# Fitting a Nanobody to an Actinomycetota Hemoglobin

The target is a hemoglobin from Actinomycetota, and the binder is a nanobody; residues are numbered sequentially along each chain.

Target sequence: MSDPTIYEFIGGGDTLRGLAEAHYRRCTTDPVLRQVFGTEPRPEHAVHLADWLGEVFGGPATYTEKHGGHEALLLHHAGKHITEDQRAAFVRAFAEAADEVGVPGDEHLRARLTSYLEWGTAIAKDVSQATPADISSTDPVPKWGWDEKDSPA

Starting nanobody: QVQLQESGGGLVQAGGSLRLSCAASRSLHELYKVNWYRQPPGMQRELVATILLNIFSRYADSVKGRFTISRDRARNTVYLQMNSLKPEDTGVYYCNARTARVGTPDDDQYWGQGTQVTVSS

The two are predicted to dock like this:
């Protein structure tokens, strides 16, 4: 009998959808974050984020199958010139969204979510300083489990 | 805790080549970014090259086309291949690696002890 993935433990796709929606609402209202997200409605944003996080945390490979995989995510960030203040605000907004939608308060779960967000946004910030021509990836969507060494190949 | 050990420095004539190695005590996939810095005599430390995972590399203008950074995940080692060396490339070369860790406002950084590169005319 195997332990649940983070995806299963957190409540699967429905929980991640609600979390992504609450997070996106913060991204479009926070003065620092709206500089990156703009004013145009993007109704698919929360769906894409939820699908990405689901795949990262052991759920279905939806982002790979429907949204262009790891390279597509990286290319989306190219040229945005994300600042450290914007990166940090994104991470804080995610934690606030998690509290709002009732993501379990389990200390280990919350540490793993924060650890991924810090890691992933650091990469996104660095990629955002590059042009699309400089970016290439054949890597799969990163996989994060309960421990740092639980990343499947 | 990540420990970094540089090697491969030495004395070389102008126009020559050296390959520096930076061996990590833990798996490189835990390190999202690895940098090479150098400190020329009497000058401040300066960034030479950066590699971000398997995504891209960047170089200081002064070394573009001559230096190549690469990583070997199987050996947990990052390399700096230095070709067409000039006396101006003389300095102590440092490996620097970064992680993003939960609960710290600063990125965690780890530094090696450095390796001397001397390019004679």
């Amino acid at each position: 009998m195997s332990d649940p993935t983070i995806y299963e433990f957190i409540g699967g796709g429905d929980t991640l959808r609600g979390l992504a929606e609450a997070h996106y609402r913060r991204c479009t209202t926070d003065p620092v974050l709206r500089q990156v997200f703009g004013t145009e409605p993007r109704p698919e944003h929360a769906v894409h984020l939820a699908d990405w996080l689901g795949e990262v945390f052991g759920g279905p490979a939806t982002y790979t199958e429907k949204h262009g995989g790891h390279e597509a995510l990286l290319l989306h960030h190219a040229g945005k010139h994300i600042t450290e203040d914007q990166r940090a605000a994104f991470v804080r907004a995610f934690a606030e969204a998690a509290d709002e939608v009732g993501v379990p308060g389990d200390e280990h779960l919350r540490a793993r979510l924060t650890s991924y967000l810090e890691w992933g946004t650091a990469i996104a910030k660095d990629v955002s300083q590059a042009t699309p021509a400089d970016i290439s990836s054949t890597d799969p969507v990163p996989k994060w489990g309960w421990d740092e060494k639980d990343s499947p190949a | 805790q990540v420990q970094l050990q540089e090697s491969g420095g030495g004395l070389v004539q102008a126009g020559g080549s050296l390959r520096l190695s930076c061996a990590a005590s833990r798996s490189l996939h835990e390190l999202y970014k690895v940098n090479w810095y150098r400190q020329p005599p009497g000058m401040q430390r300066e960034l030479v090259a950066t590699i971000l995972l398997n995504i891209f590399s960047r170089y200081a203008d002064s070394v573009k086309g001559r230096f190549t950074i690469s990583r070997d995940r199987a050996r947990n080692t990052v390399y700096l291949q230095m070709n067409s060396l000039k006396p101006e490339d003389t300095g102590v070369y440092y490996c620097n690696a970064r992680t993003a860790r939960v609960g710290t406002p600063d990125d965690d950084q780890y530094w090696g002890q450095g390796t001397q590169v001397t390019v004679s005319s």

Nothing here was measured in a lab: the structures are computed, and each effect is called from how favorable a structure prediction model finds the interface.

## 1. K33→H and R58→H

Can histidine stand in for two longer, positively charged side chains? In the starting design, K33 in CDR1 forms a salt bridge with the target's D126. R58 in CDR2 hydrogen-bonds to the backbone of the target's Q129 and packs against that residue.

This double mutant is predicted to destabilize the complex, so the starting design remains the current lead. The model does not settle on a binding pose, which leaves no new contacts to read. A likely factor is charge: histidine is shorter than lysine and mostly neutral at physiological pH, so it is a weaker partner for D126.

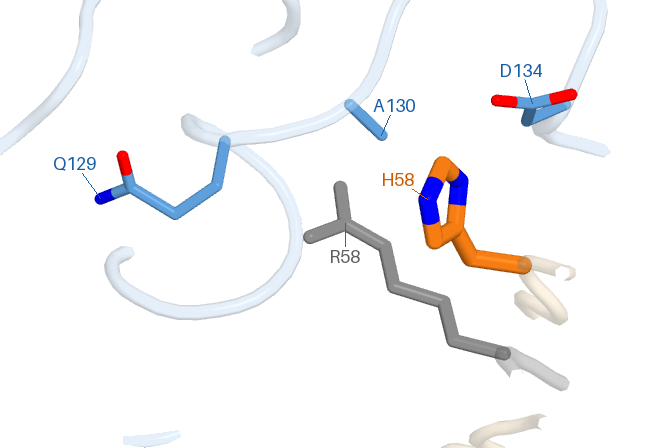
R58→H in close-up, with the old side chain in gray, the new one in orange and the target's Q129, A130 and D134 in blue. Throughout, dashed lines are the polar contacts of just the one model drawn; the description keeps to bonds found in a majority of the models.

## 2. I55→L and F56→W

How much does the exact shape of a greasy side chain matter in CDR2? I55 packs against the target's L74, while its neighbor F56 lies against D126 and V127. Both substitutions keep the hydrophobic character; leucine branches differently from isoleucine, and tryptophan is bulkier than phenylalanine.

The pair is predicted to destabilize the complex, and the current lead stays in place. Again, no reliable pose emerges. Tryptophan's extra bulk may be hard to fit beside V127, but the two substitutions were made together and either could be responsible.

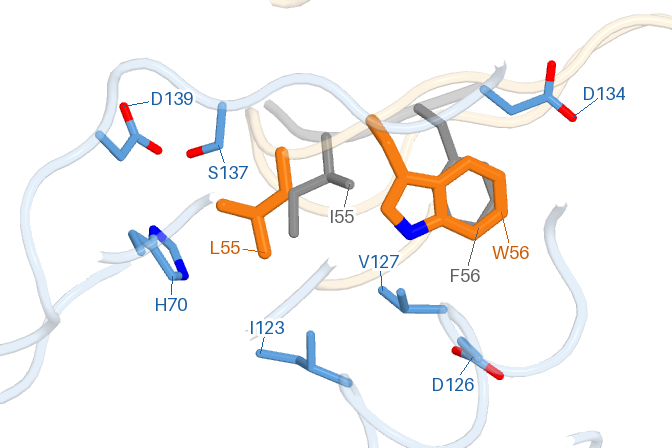
I55→L and F56→W in close-up, near the target's H70, L74, I123, D126 and V127.

## 3. R58→I and T99→R

What if position 58 gives up its charge while CDR3 gains one? R58 still has its hydrogen bond to the backbone of the target's Q129. T99, in CDR3, has no lasting contact with the target.

This mutant is predicted to stabilize the complex and becomes the current lead. Oddly, neither I58 nor R99 holds a steady contact with the target, and the only gain is K33 packing against D126. The contacts don't explain the improvement, nor do they show which substitution deserves the credit.

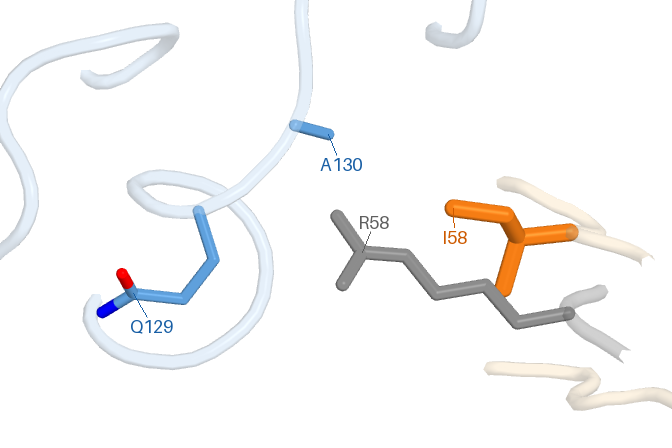
R58→I in close-up, with the target's Q129 and A130.

## 4. Y32→D and F56→I

Can CDR1 and CDR2 both do without an aromatic ring? Y32 packs against the target's A122 and I123, and F56 against D126 and V127. One ring is replaced by a small acid, the other by a smaller aliphatic side chain.

The complex is predicted to be strongly destabilized, and the current lead is unchanged. No dependable pose is left to examine. Aspartate probably suits its spot poorly, since it puts a negative charge beside the nonpolar A122 and I123, though the contribution of I56 can't be separated out.

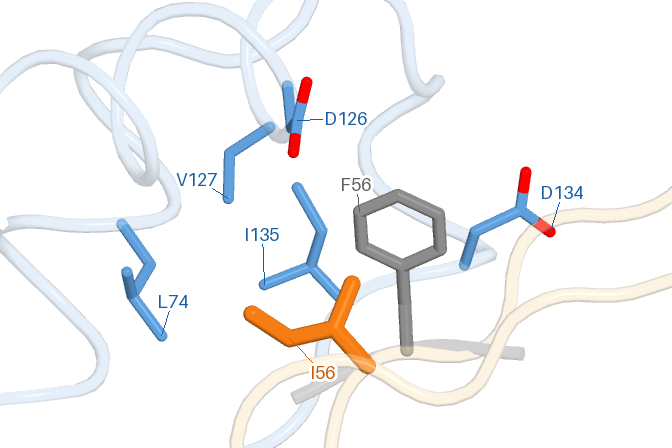
F56→I in close-up, near the target's L74, D126, V127, D134 and I135.

## 5. F56→M and A100→R

Would a slim, flexible side chain work at position 56, alongside a long charged one in CDR3? F56 rests on the target's D126 and V127. A100 makes only light contact with E118, W119 and A122.

Together these substitutions are predicted to stabilize the complex, giving a new current lead. M56 keeps both of the old contacts and also reaches I135. R100 hydrogen-bonds to the backbone of E118 and packs against W119 and A122, despite sitting near the like-charged R87. Some contacts made by H29, K33 and I55 disappear. Greater reach at both positions is a plausible reason for the gain, but the two effects are not isolated.

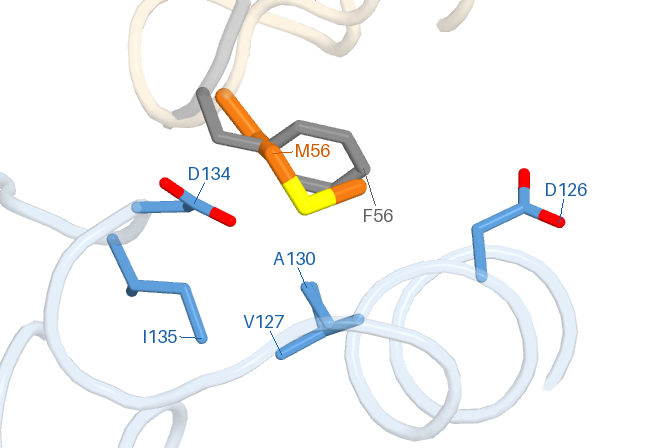
F56→M in close-up, with the target's D126, V127, A130, D134 and I135.

## 6. H29→I and E30→R

Does CDR1 care about the character of the two residues near the target's A153? H29 packs against A153, and E30 just grazes it. The mutant makes the first position purely hydrophobic and reverses the charge of the second.

The predicted stability hardly changes, so the current lead is kept. I29 loses its steady contact, whereas R30 packs against S151 and A153. Elsewhere, a hydrogen bond from the backbone of G103 to S115 is lost. These small gains and losses may roughly cancel.

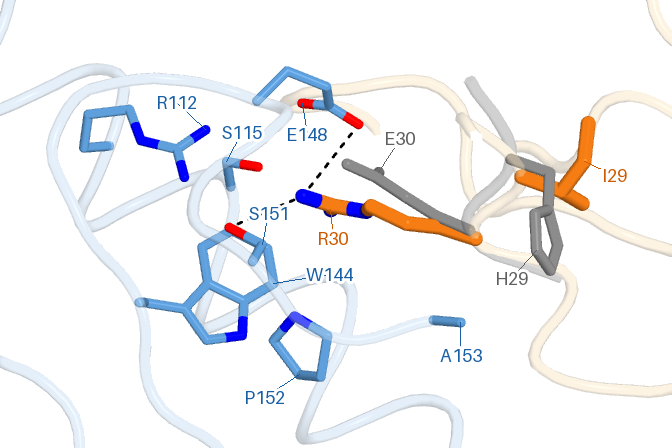
H29→I and E30→R in close-up, near the target's R112, W144, E148, S151 and A153.

## 7. L31→F and L52→Y

Is there room for larger, aromatic side chains in CDR1 and CDR2? L31 only brushes the target's A153. L52 is more engaged, packing against I123 and D126.

The double mutant is predicted to destabilize the complex, and the current lead holds. Y52 keeps its packing and even adds a hydrogen bond to D126, while F31 finds no steady contact. The cost shows up among the neighbors: K33 loses its salt bridge with D126, and L53 no longer packs against W119. Added bulk may be disturbing the surrounding contacts.

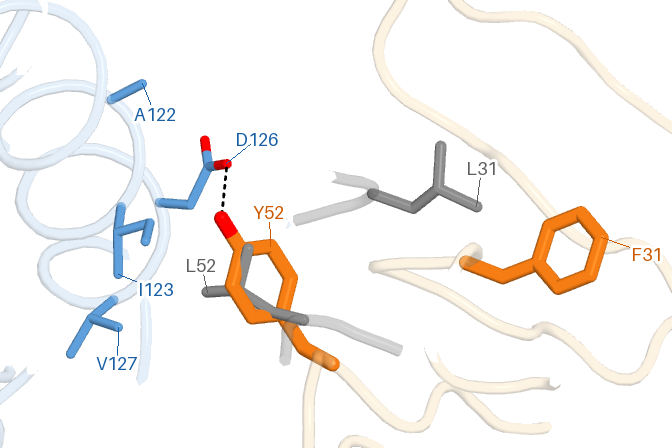
L31→F and L52→Y in close-up, with the target's A122, I123, D126 and V127.

## 8. Y32→G and I55→D

What happens when one side chain is removed and another becomes charged? Y32 packs against the target's A122. I55 packs against L74 and S137, and its backbone pairs with that of S136 through a hydrogen bond.

This mutant is predicted to destabilize the complex strongly, leaving the current lead as it was. No trustworthy pose is found. Glycine has no side chain with which to cover A122, and aspartate brings a charge to the nonpolar L74; either loss, or both, could matter.

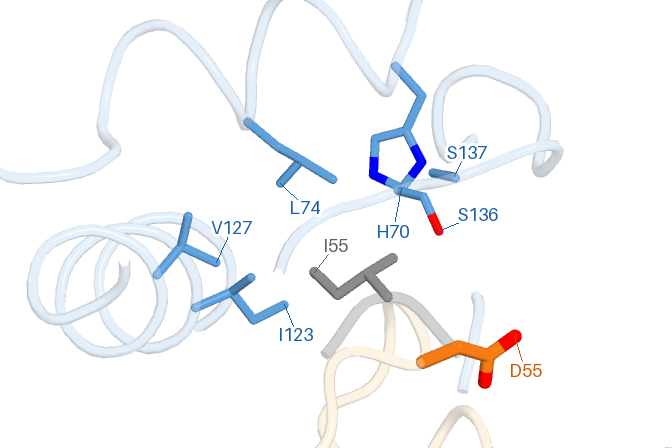
I55→D in close-up, laid onto the earlier design's pose, near the target's H70, L74, S136 and S137.

## 9. L31→Y

What does a tyrosine do at position 31, with nothing else altered? L31, in CDR1, still has only a marginal contact with the target's A153.

On its own, this substitution is predicted to stabilize the complex, and it is carried forward in the new current lead. Y31 itself does little, just touching E148. The larger changes are nearby: R26 forms a salt bridge with E148, and H29 packs against W119 while its backbone hydrogen-bonds to that residue. R100 and G103 give up some contacts in exchange. The benefit therefore seems to come indirectly, through a rearranged CDR1.

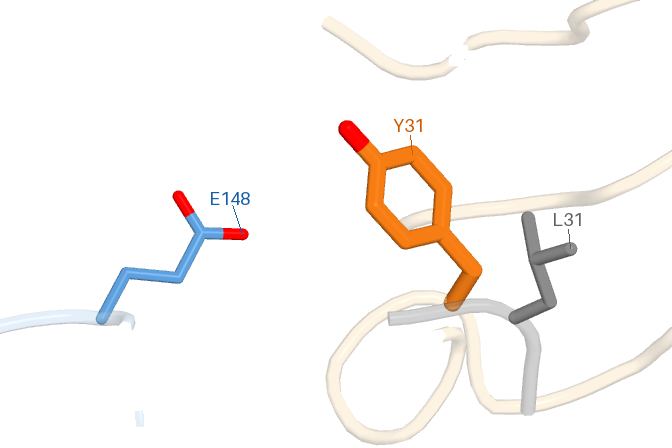
L31→Y in close-up, with the target's E148.

## 10. V102→R

Could a long, charged side chain do more than a compact valine in CDR3? V102 packs against the target's E118, an acidic residue that might seem to invite a positive partner.

Arginine here is predicted to destabilize the complex, and the current lead stands. Instead of pairing with E118, R102 makes slight contact with T114. The salt bridge between R99 and E148 is lost, as is the hydrogen bond from the backbone of G103 to E118. Valine's small size probably suits this spot better than a long side chain does.

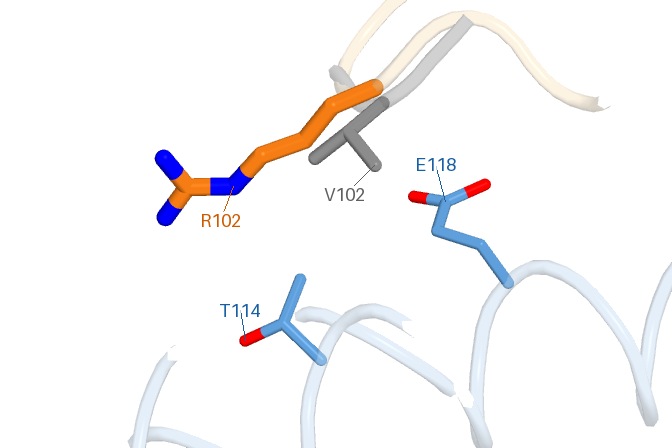
V102→R in close-up, with the target's T114 and E118.

## 11. R99→K and R100→W

Are the two CDR3 arginines replaceable, one by another positive residue and one by an aromatic? R99 forms a salt bridge with the target's E148. R100 forms one with E118 and also packs against A122, again with R87 close by.

The result is a strong predicted destabilization, so both arginines stay in the current lead. The binder shifts in its pose. K99 has no steady contact, W100 keeps only its packing on A122, and the CDR1 contacts of R26 and H29 with E148 and W119 vanish. Uncharged tryptophan cannot replace the salt bridge to E118, which is one likely part of the loss.

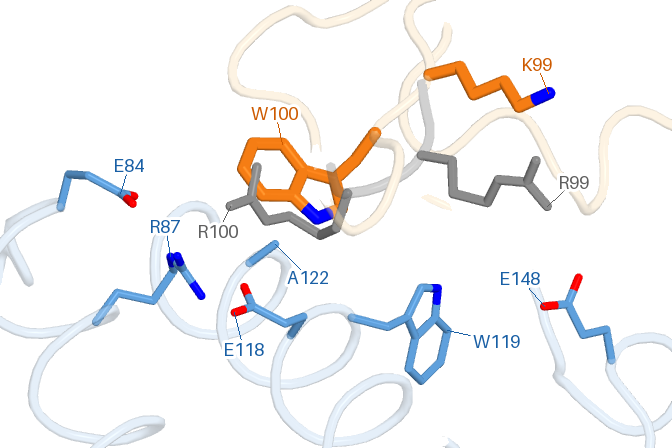
R99→K and R100→W in close-up, near the target's R87, E118, A122 and E148.

## 12. R26→Y and N54→D

Can CDR1 spare a positive charge while CDR2 takes on a negative one? R26 holds a salt bridge with the target's E148, and N54 lightly touches S136 and D139.

The complex is predicted to be strongly destabilized, and the current lead is retained. Y26 finds no steady contact, D54 sits close to the like-charged D139, and H29 loses its contacts with W119 and S151. Extra contacts from M56 and R100 do not make up for this. Electrostatics offers a simple reading: one attraction is removed and one repulsion added.

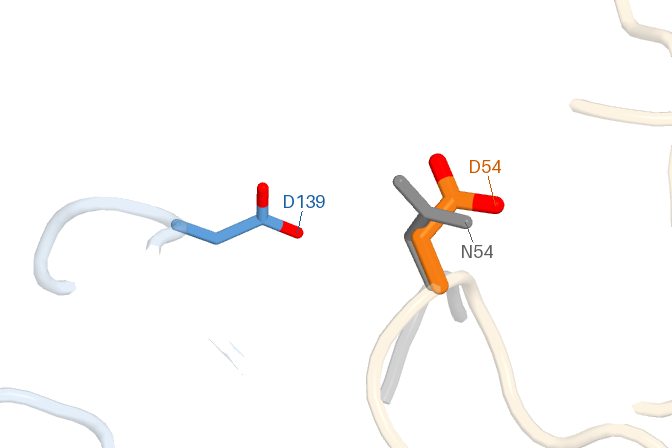
N54→D in close-up, with the target's D139.

## 13. M56→R and P105→S

Does position 56 tolerate a charge, and position 105 a small polar residue? M56 packs against the target's D126, V127 and A130. P105, in CDR3, packs against E84.

This pair is predicted to destabilize the complex strongly, and the current lead does not change. The model finds no convincing pose. A charged arginine is probably a poor replacement for methionine next to V127 and A130, but serine at 105 may share the blame.

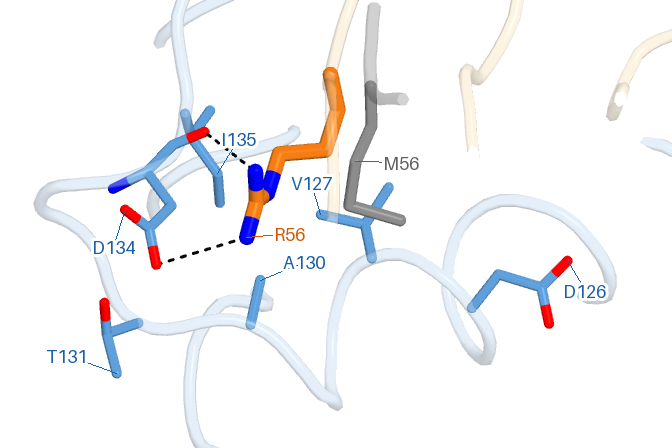
M56→R in close-up, near the target's D126, V127, A130, D134 and I135.

## 14. Y32→M and I55→S

Is flexible methionine enough at position 32, and small serine at 55? Y32 packs against the target's W119, A122 and I123. I55 sits on L74, with its backbone hydrogen-bonded to that of S136.

A strong destabilization is predicted, so the current lead remains. No pose can be relied on here either. Serine is smaller and more polar than isoleucine, which likely weakens the packing on L74; how much the lost tyrosine ring adds is unresolved.

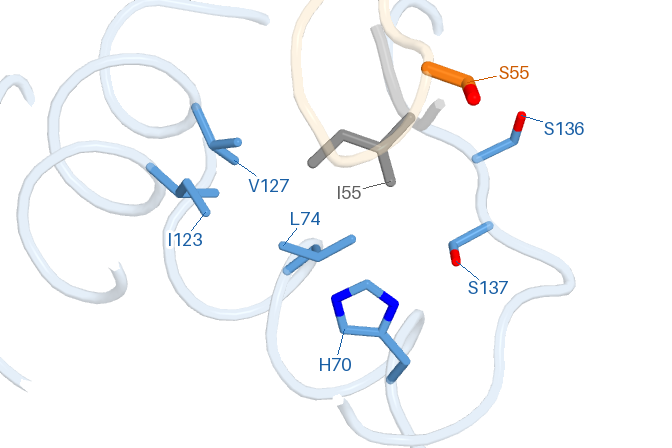
I55→S in close-up, laid onto the earlier design's pose, near the target's H70, L74, S136 and S137.

## 15. E30→F and V102→K

Can an aromatic ring replace the acid in CDR1 while lysine takes valine's place in CDR3? E30 is now well engaged: it forms a salt bridge with the target's R112, hydrogen-bonds to S151 and packs against W144, though E148 is an uncomfortable like-charged neighbor. V102 packs against E118.

The mutant is predicted to destabilize the complex strongly, and the current lead survives intact. F30 moves to K149 and A153, K102 barely meets S115 and E148, and the contacts of R26 and H29 with E148 and W119 are lost. Phenylalanine cannot form the salt bridge with R112, a probable contributor.

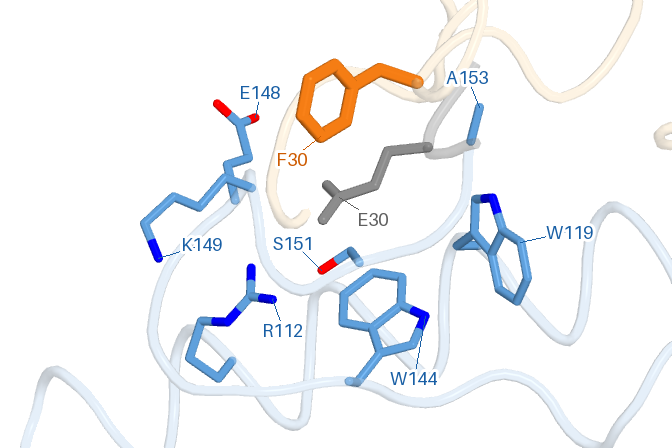
E30→F in close-up, near the target's R112, W144, E148, K149 and S151.

## 16. L52→M and P105→F

Do two hydrophobic-for-hydrophobic exchanges preserve the interface? L52 packs against the target's I123 and D126, and P105 against E84.

They are predicted to destabilize the complex strongly, and the current lead is kept. M52 retains both of leucine's contacts, whereas F105 has no steady one. R100 gains a salt bridge with E84, but the backbone of G103 loses its hydrogen bond to E118. These modest changes don't account for so large an effect.

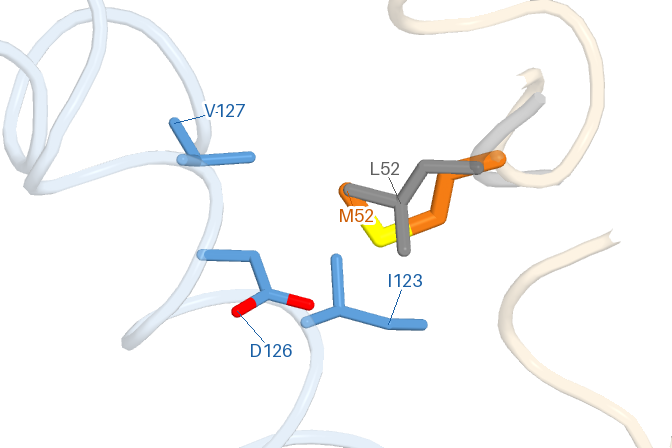
L52→M in close-up, with the target's I123, D126 and V127.

## 17. H29→F and P105→Y

Would aromatic side chains do better at the edges of CDR1 and CDR3? H29 packs against the target's W119, S151 and P152, and its backbone hydrogen-bonds to W119. P105 packs against E84.

The outcome is another strong predicted destabilization, and the current lead stays. The pose shifts: F29 only skims A153, Y105 moves to E118, and the salt bridges from R26 to E148 and from E30 to R112 are gone. The larger rings may not fit the original arrangement, though neither is tested alone.

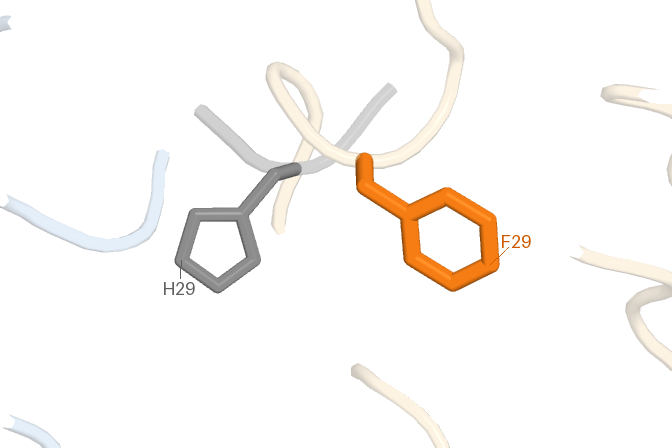
H29→F in close-up, with the old binder laid onto the new pose and no target residue close enough to be drawn.

## The final design

The best design is the lead from mutant 9. It carries L31→Y, F56→M, R58→I, T99→R and A100→R, and it is predicted to form a much more stable complex than the starting nanobody.

Final nanobody: QVQLQESGGGLVQAGGSLRLSCAASRSLHEYYKVNWYRQPPGMQRELVATILLNIMSIYADSVKGRFTISRDRARNTVYLQMNSLKPEDTGVYYCNARRRRVGTPDDDQYWGQGTQVTVSS

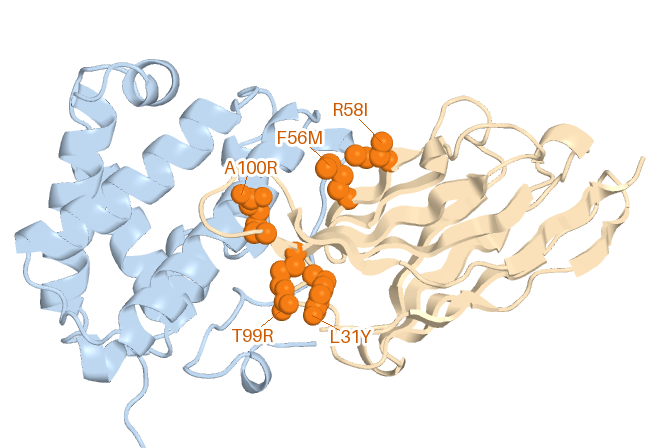
The whole final complex, with the target in pale blue, the binder in pale orange and the side chains that differ from the start as orange spheres.

## What this target wants from a binder

The predictions favor a binder that covers a nonpolar strip on the target while pairing with the charges around it. At the center, Y32, L52, L53, I55 and M56 lie along L74, W119, A122, I123 and V127. Position 32 seems to want its tyrosine, and 55 its isoleucine: every replacement fared worse, though always alongside another substitution. Position 56 appears to favor slim, flexible methionine; tryptophan, isoleucine and arginine all came in losing pairs.

Around that strip, positive side chains suit the target's acids: R26 and R99 reach E148, R100 reaches E118, and K33 reaches D126. Negative E30 pairs with R112, but its value depends on the surrounding pose, since arginine there made little difference in an earlier lead.

The clearest lessons come from the substitutions tested alone: tyrosine helps at 31, and arginine hurts at 102, where compact valine is favored. Proline at 105 also looks worth keeping, with the doubt that all its replacements were paired. What the predictions advise against is charge against the nonpolar strip, a new acid near D139, and extra bulk where CDR1 and CDR2 already fit.